# Tuning a nanobody against a FeoA domain protein

The target is a FeoA domain protein from Candidatus Methanollivieraceae. The site spans strands, neighbouring helices and connecting loops. All structures and binding outcomes here come from computation, not measurement.

Target: MTSLNDVEPETTMIVDRIEGDIVIKANLNMVGIFEGVELTVVDTMAPPSKRELYVTTKIGEELVTIGRGLAGKILVS

Starting nanobody: QVQLQESGGGLVQAGGSLRLSCAASGNISIPSYMGWYRQAPGKEREFVAAIVIFDPIDYADSVKGRFTISRDNAKNTVYLQMNSLKPEDTAVYYCASEAERYWGQGTQVTVSS

The two are predicted to dock like this:
Amino acid sequence: MTSLNDVEPETTMIVDRIEGDIVIKANLNMVGIFEGVELTVVDTMAPPSKRELYVTTKIGEELVTIGRGLAGKILVS
Amino acid sequence: QVQLQESGGGLVQAGGSLRLSCAASGNISIPSYMGWYRQAPGKEREFVAAIVIFDPIDYADSVKGRFTISRDNAKNTVYLQMNSLKPEDTAVYYCASEAERYWGQGTQVTVSS
């Protein structure tokens, strides 16, 4: 089980757990991130400095970008 | 699929103001990332400002205090209010979404001295 922040691009993982309060979980659920969902970290064309701030995942056909502070609360395997 | 349409560019005198708009359409999902970039002739495209869902607004140092990004969720539109414009702000301004996979066509901003 690892943080979403540590997943290499083009790697598919399953969300094991979301850390944080009910607001954090509700916000992530709104964008399709919940326990058991399969997501793929995608490579970005953003400048390296922006890649350090955000992570983008693909869930089904949708792309979801979140800040790495929030991504660090998402544990995957 | 997300389609992005910029508008609001034009010619403005130094010290003036301009507001750009970027309307998102297609899929009704609210884009989690909406950003502004700009590219001057002969230069690389550079970051200007971004709104990321659940995160503080992010600005390039060169525009902090002069530019303000904002969002109208009801219209799926992001705005860039540009104040105290300088000739070096002259560029084609692009909006982008979702890992910079979706881009608008760009809108020209020209700041005369």

Numbering is sequential along each chain, without an antibody scheme. Every mutation is in the nanobody, and each mutant is built from and compared with the incumbent, the best design so far.

## 1. V52A

V52 in CDR2 rests against the target's Y54, T65 and I66. How does V52A change predicted binding?

It erodes binding, and the model cannot place the mutant reliably. Alanine is probably too small to fill this space.

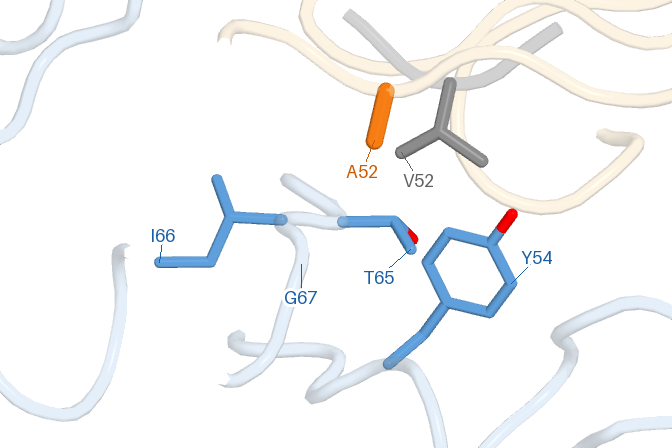
V52A beside target Y54, T65 and I66, with the old side chain gray, the new one orange and target residues blue. The close-ups each come from a single predicted structure, whose polar contacts are dashed; the text counts only contacts that most of the models share.

## 2. R101K

R101 in CDR3 leans on target L63. Is R101K deleterious?

No, it is predicted to be roughly neutral, and the incumbent stays. Lysine makes no lasting contact, suggesting that arginine's contact contributes little here.

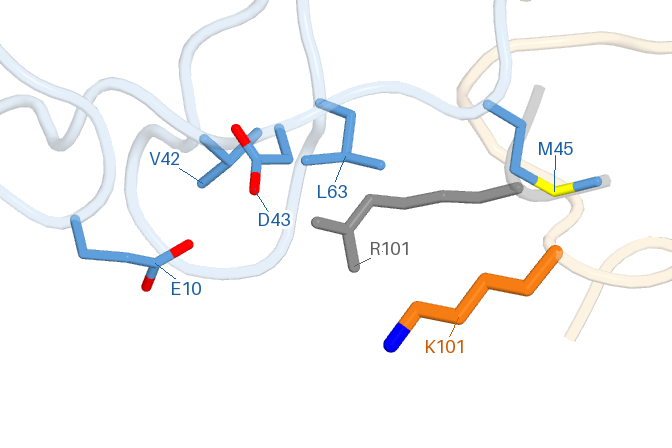
R101K near target M45 and L63.

## 3. Y33M and V52L

Y33 in CDR1 and V52 both meet target Y54 and T65, and V52 also touches I66. With Y33M and V52L, is binding tightened or loosened?

Loosened, by the look of the prediction, which leaves the docking uncertain. Losing the ring or crowding position 52 could each be responsible.

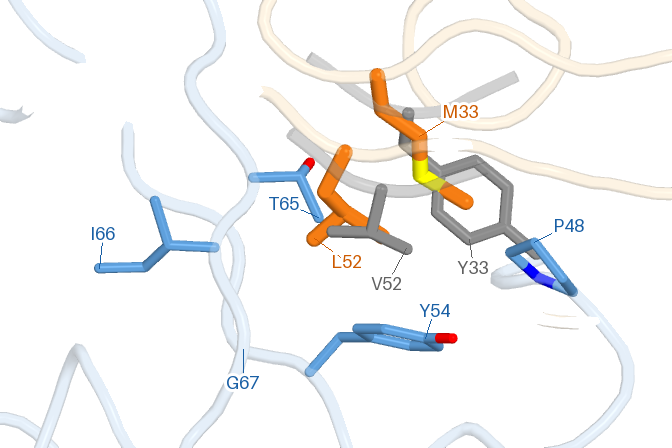
Y33M and V52L near target Y54, T65 and I66.

## 4. S32V and R101I

S32 in CDR1 touches target T65 and hydrogen-bonds to its backbone, while R101 contacts target L63. Can S32V with R101I be regarded as beneficial?

No, the pair is predicted to be detrimental, with no dependable binding mode. Valine lacks serine's hydroxyl, a plausible cost, but neither mutation is isolated.

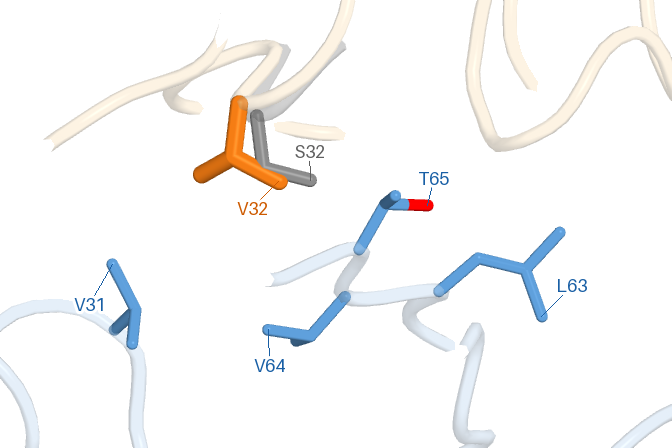
S32V near target V31, V64 and T65.

## 5. A99Y

A99 in CDR3 sits against target T44 and T56, and its backbone hydrogen-bonds to T44. What does A99Y do to binding?

Predicted binding drops, and the mutant's position is unclear. A large ring may not fit where the backbone approaches the target so closely.

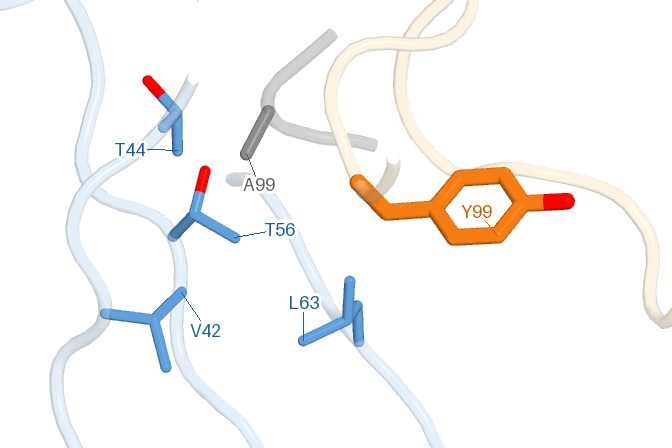
A99Y near target T44 and T56.

## 6. S29D

S29 in CDR1 only grazes target E62. Is S29D harmful?

No, it is computed to be about neutral and is not kept. Aspartate finds no stable partner, as might be expected beside a like charge. The nanobody's E98 also loses its hydrogen bond to target T65, at no evident cost.

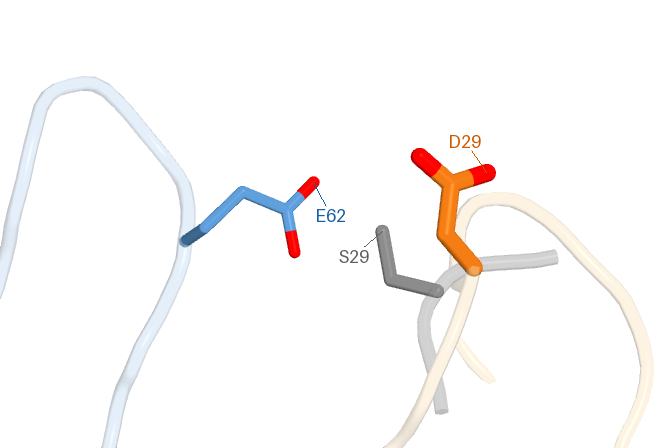
S29D near target E62.

## 7. F54Q

F54 in CDR2 lies against target N27, V31 and L70. Does F54Q tighten or loosen binding?

It loosens predicted binding, and no convincing complex emerges. Polar glutamine likely suits this largely hydrophobic patch poorly.

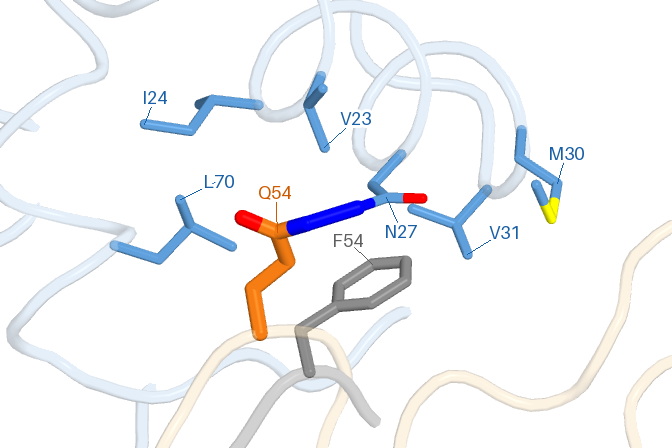
F54Q among target I24, N27, V31 and L70.

## 8. S32V and F54Y

S32 bonds to the backbone of target T65, and F54 covers target N27, V31 and L70. Is S32V with F54Y beneficial?

No, the model finds it detrimental and cannot settle on a placement. Both mutants carrying S32V fare worse, which casts suspicion on valine, though tyrosine's added hydroxyl could also hurt.

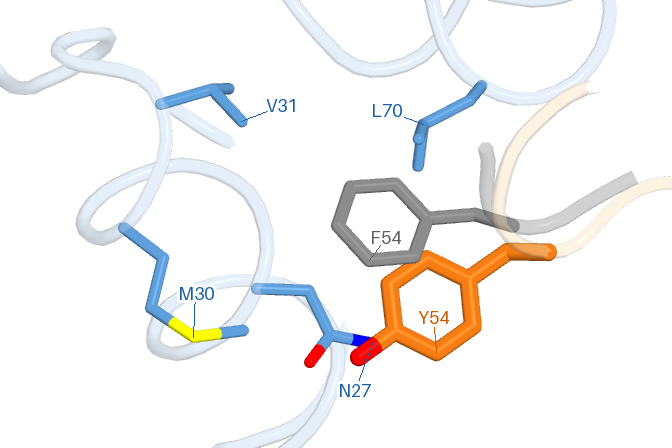
F54Y, overlaid on the incumbent's pose, near target N27, V31 and L70.

## 9. E100Y

E100 in CDR3 touches target A46. How does E100Y affect binding?

It leaves predicted binding about as is, so the incumbent stands. Tyrosine spreads over target M45, A46 and P47, but this broader contact brings no clear gain.

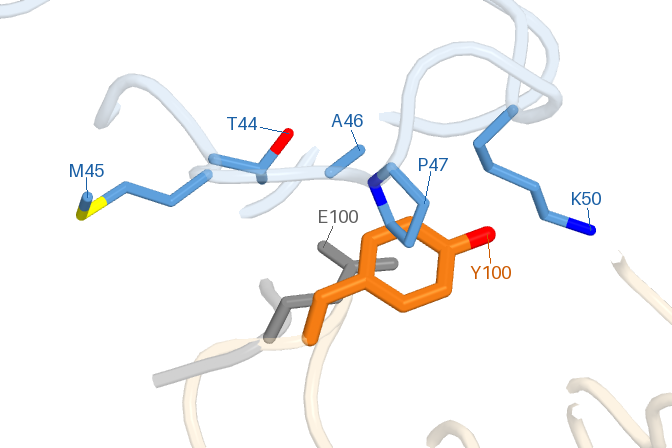
E100Y beside target M45, A46 and P47.

## 10. F54L and E98Q

F54 contacts target N27, V31 and L70. E98 in CDR3 touches target L63 and hydrogen-bonds to T65. Are F54L and E98Q together deleterious?

No, they are predicted to be advantageous, and this mutant becomes the incumbent. Leucine trades target V31 for I24. Glutamine keeps glutamate's contacts and adds hydrogen bonds to the backbone of target L63 and T65, plausibly because its amide can donate as well as accept. Contact with target T65 is gained by A99 and reduced for S32. Either mutation could supply the benefit.

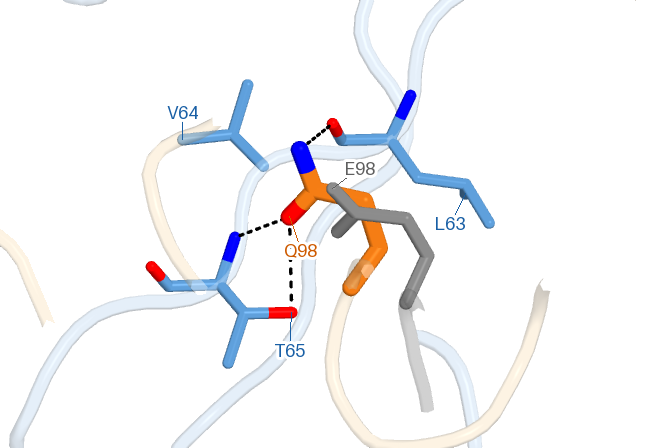
E98Q beside target L63, V64 and T65.

## 11. I53G and Q98E

I53 in CDR2 nestles against target V31 and I66, while Q98 hydrogen-bonds to target L63 and T65. With I53G and Q98E, is binding tightened or loosened?

Greatly loosened, according to the model, and the docking is unreliable. Glycine removes a hydrophobic side chain and glutamate removes a hydrogen-bond donor, so both may contribute.

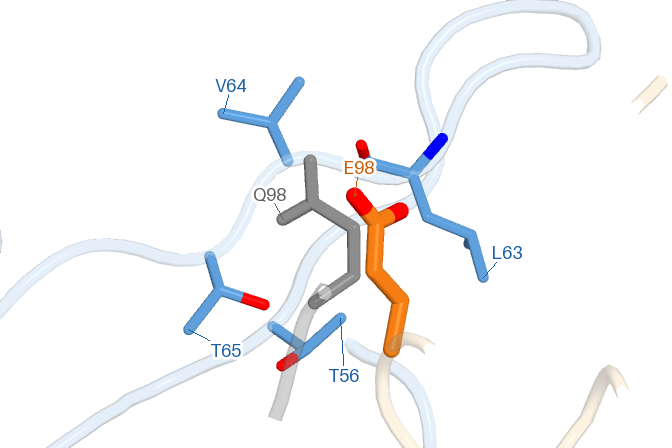
Q98E near target L63, V64 and T65.

## 12. V52K and L54V

V52 meets target Y54 and I66, and L54 meets target I24, N27 and L70. Can V52K with L54V be considered helpful?

No, it is predicted to be highly detrimental, with no trustworthy placement. Lysine may bury a charge and valine may fall short of the helices, but their effects cannot be separated.

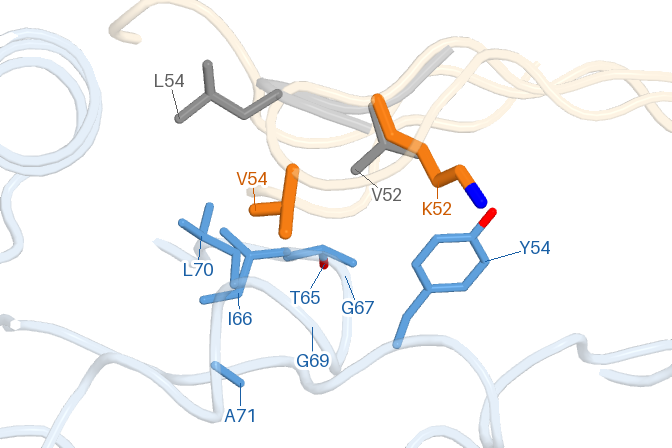
V52K and L54V, overlaid on the incumbent's pose, near target Y54, I66 and L70.

## 13. I53W

I53 fits against target V31 and I66. How does I53W change binding?

It sharply erodes predicted binding and leaves the complex ill defined. Tryptophan is hydrophobic but probably too bulky here.

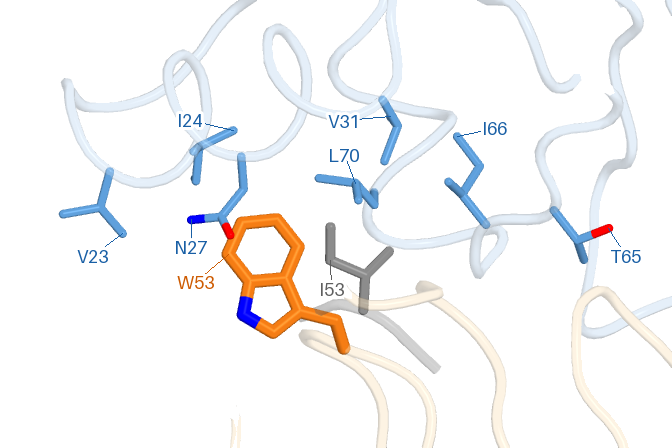
I53W among target N27, V31, I66 and L70.

## 14. S32N

S32 now touches target V31 and still bonds to the backbone of T65. Is S32N deleterious?

Yes, it is predicted to be, and the mutant lacks a credible docked position. Asparagine can also hydrogen-bond, so serine's small size or precise geometry probably matters.

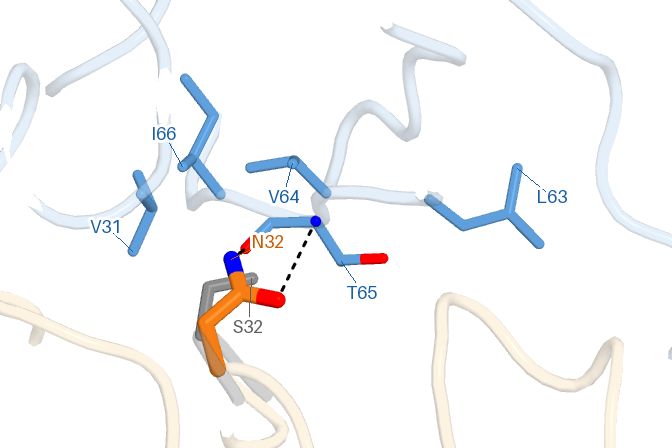
S32N near target V31, V64 and T65.

## 15. S29H

In the incumbent, S29 hydrogen-bonds to target E62. Does S29H tighten or loosen binding?

It tightens predicted binding greatly, making this the new incumbent. Histidine bonds to target E62 through both side chain and backbone, and lies against M30, V31 and G32. The nanobody's I28 also gains contact with E62. The ring seems to offer a donor and a packing surface together, which aspartate does not.

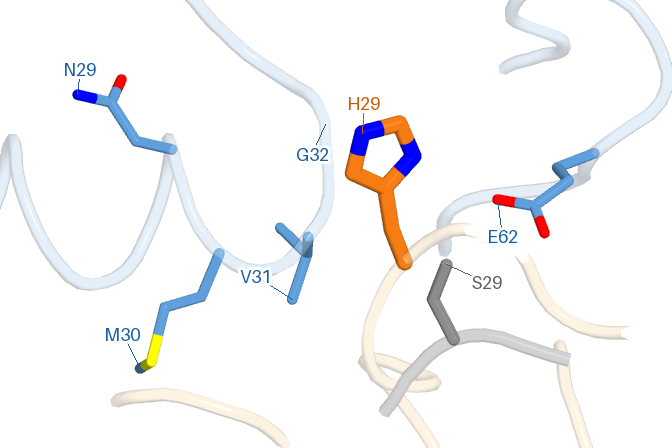
S29H beside target M30, V31, G32 and E62.

## 16. D55G

D55 in CDR2 just brushes target Y54 and G67. Can D55G be regarded as beneficial?

Yes, the predicted gain is large, and this mutant takes over as incumbent. Glycine itself only skims target G67, but neighbouring P56 now touches target L53 and forms a backbone hydrogen bond to Y54, while V52 regains target T65. Glycine's flexibility may let the loop settle closer. The gain comes although H29 loses target M30 and Q98 loses its bonds to target T65.

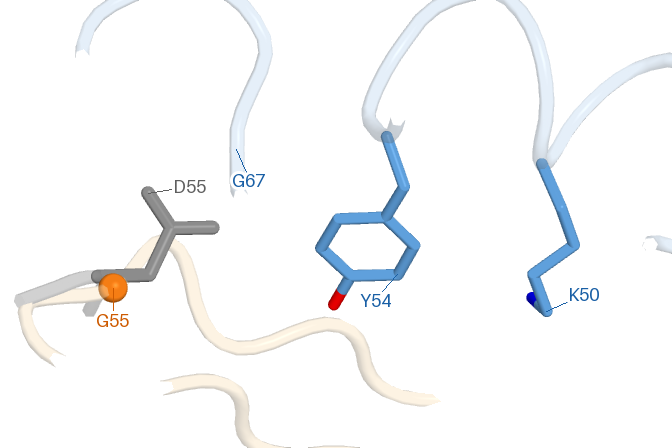
D55G near target K50, Y54 and G67.

## 17. I53S

I53 now presses against target N27 and V31. What does I53S do to binding?

Predicted binding falls steeply. Serine makes only glancing contact with target N27, V31 and L70. Y33 loses target Y54, though framework F47 picks up target P47. Taken with the tryptophan result, this suggests that position 53 needs a medium-sized hydrophobic side chain.

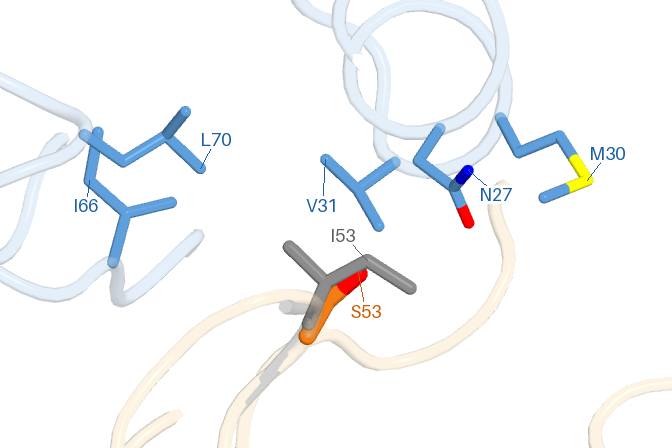
I53S near target N27, V31 and L70.

## 18. L54I

L54 touches target I24, N27 and L70. Is L54I deleterious?

Yes, in the model it is, and the incumbent stays. Isoleucine keeps target N27 and L70 and adds a backbone hydrogen bond to G67, but loses I24. V52 also loses target I66, while S32 gains contact with T65. Branching nearer the backbone probably fits less well.

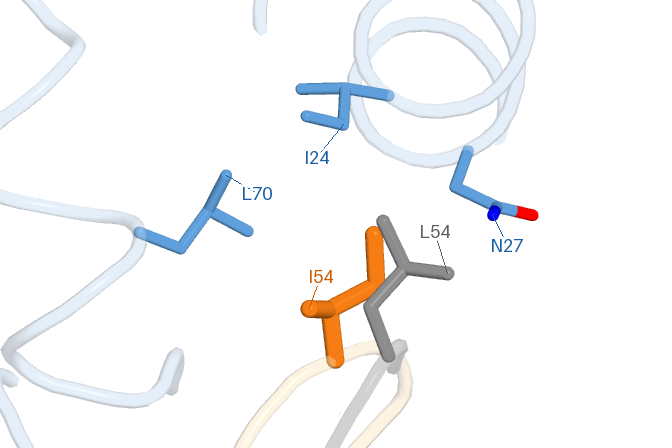
L54I beside target I24, N27 and L70.

## What this target wants

The best design is mutant 16, which carries S29H, F54L, D55G and E98Q. It is predicted to bind far better than the start, with a confidently modelled interface.

Final nanobody: QVQLQESGGGLVQAGGSLRLSCAASGNIHIPSYMGWYRQAPGKEREFVAAIVILGPIDYADSVKGRFTISRDNAKNTVYLQMNSLKPEDTAVYYCASQAERYWGQGTQVTVSS

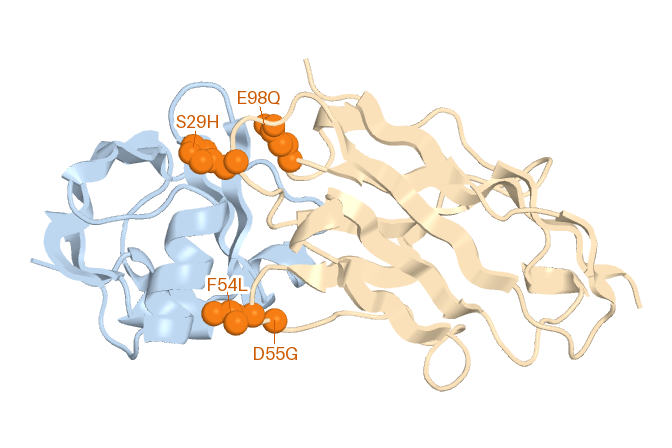
The final complex, with the target pale blue, the nanobody pale orange and side chains that differ from the start as orange spheres.

The predictions favor a closely fitted hydrophobic run in CDR2: V52 against target Y54, T65 and I66, I53 against target N27 and V31, and L54 against target I24, N27 and L70. Glycine is favored at 55, apparently for what it lets its neighbours do.

In CDR1 they favor histidine at 29, bonding to target E62, and serine at 32, bonding to the backbone of target T65. In CDR3, alanine beats tyrosine at 99. Q98 bonds to the backbone of target L63, though its benefit is never separated from that of L54. The nanobody's D58 keeps a salt bridge to target K50, but its importance is untested.

The predictions argue against shrinking 52, tiny or bulky residues at 53, glutamine or isoleucine at 54, and enlarging 32. Positions 100 and 101 tolerate tyrosine and lysine respectively, without gain.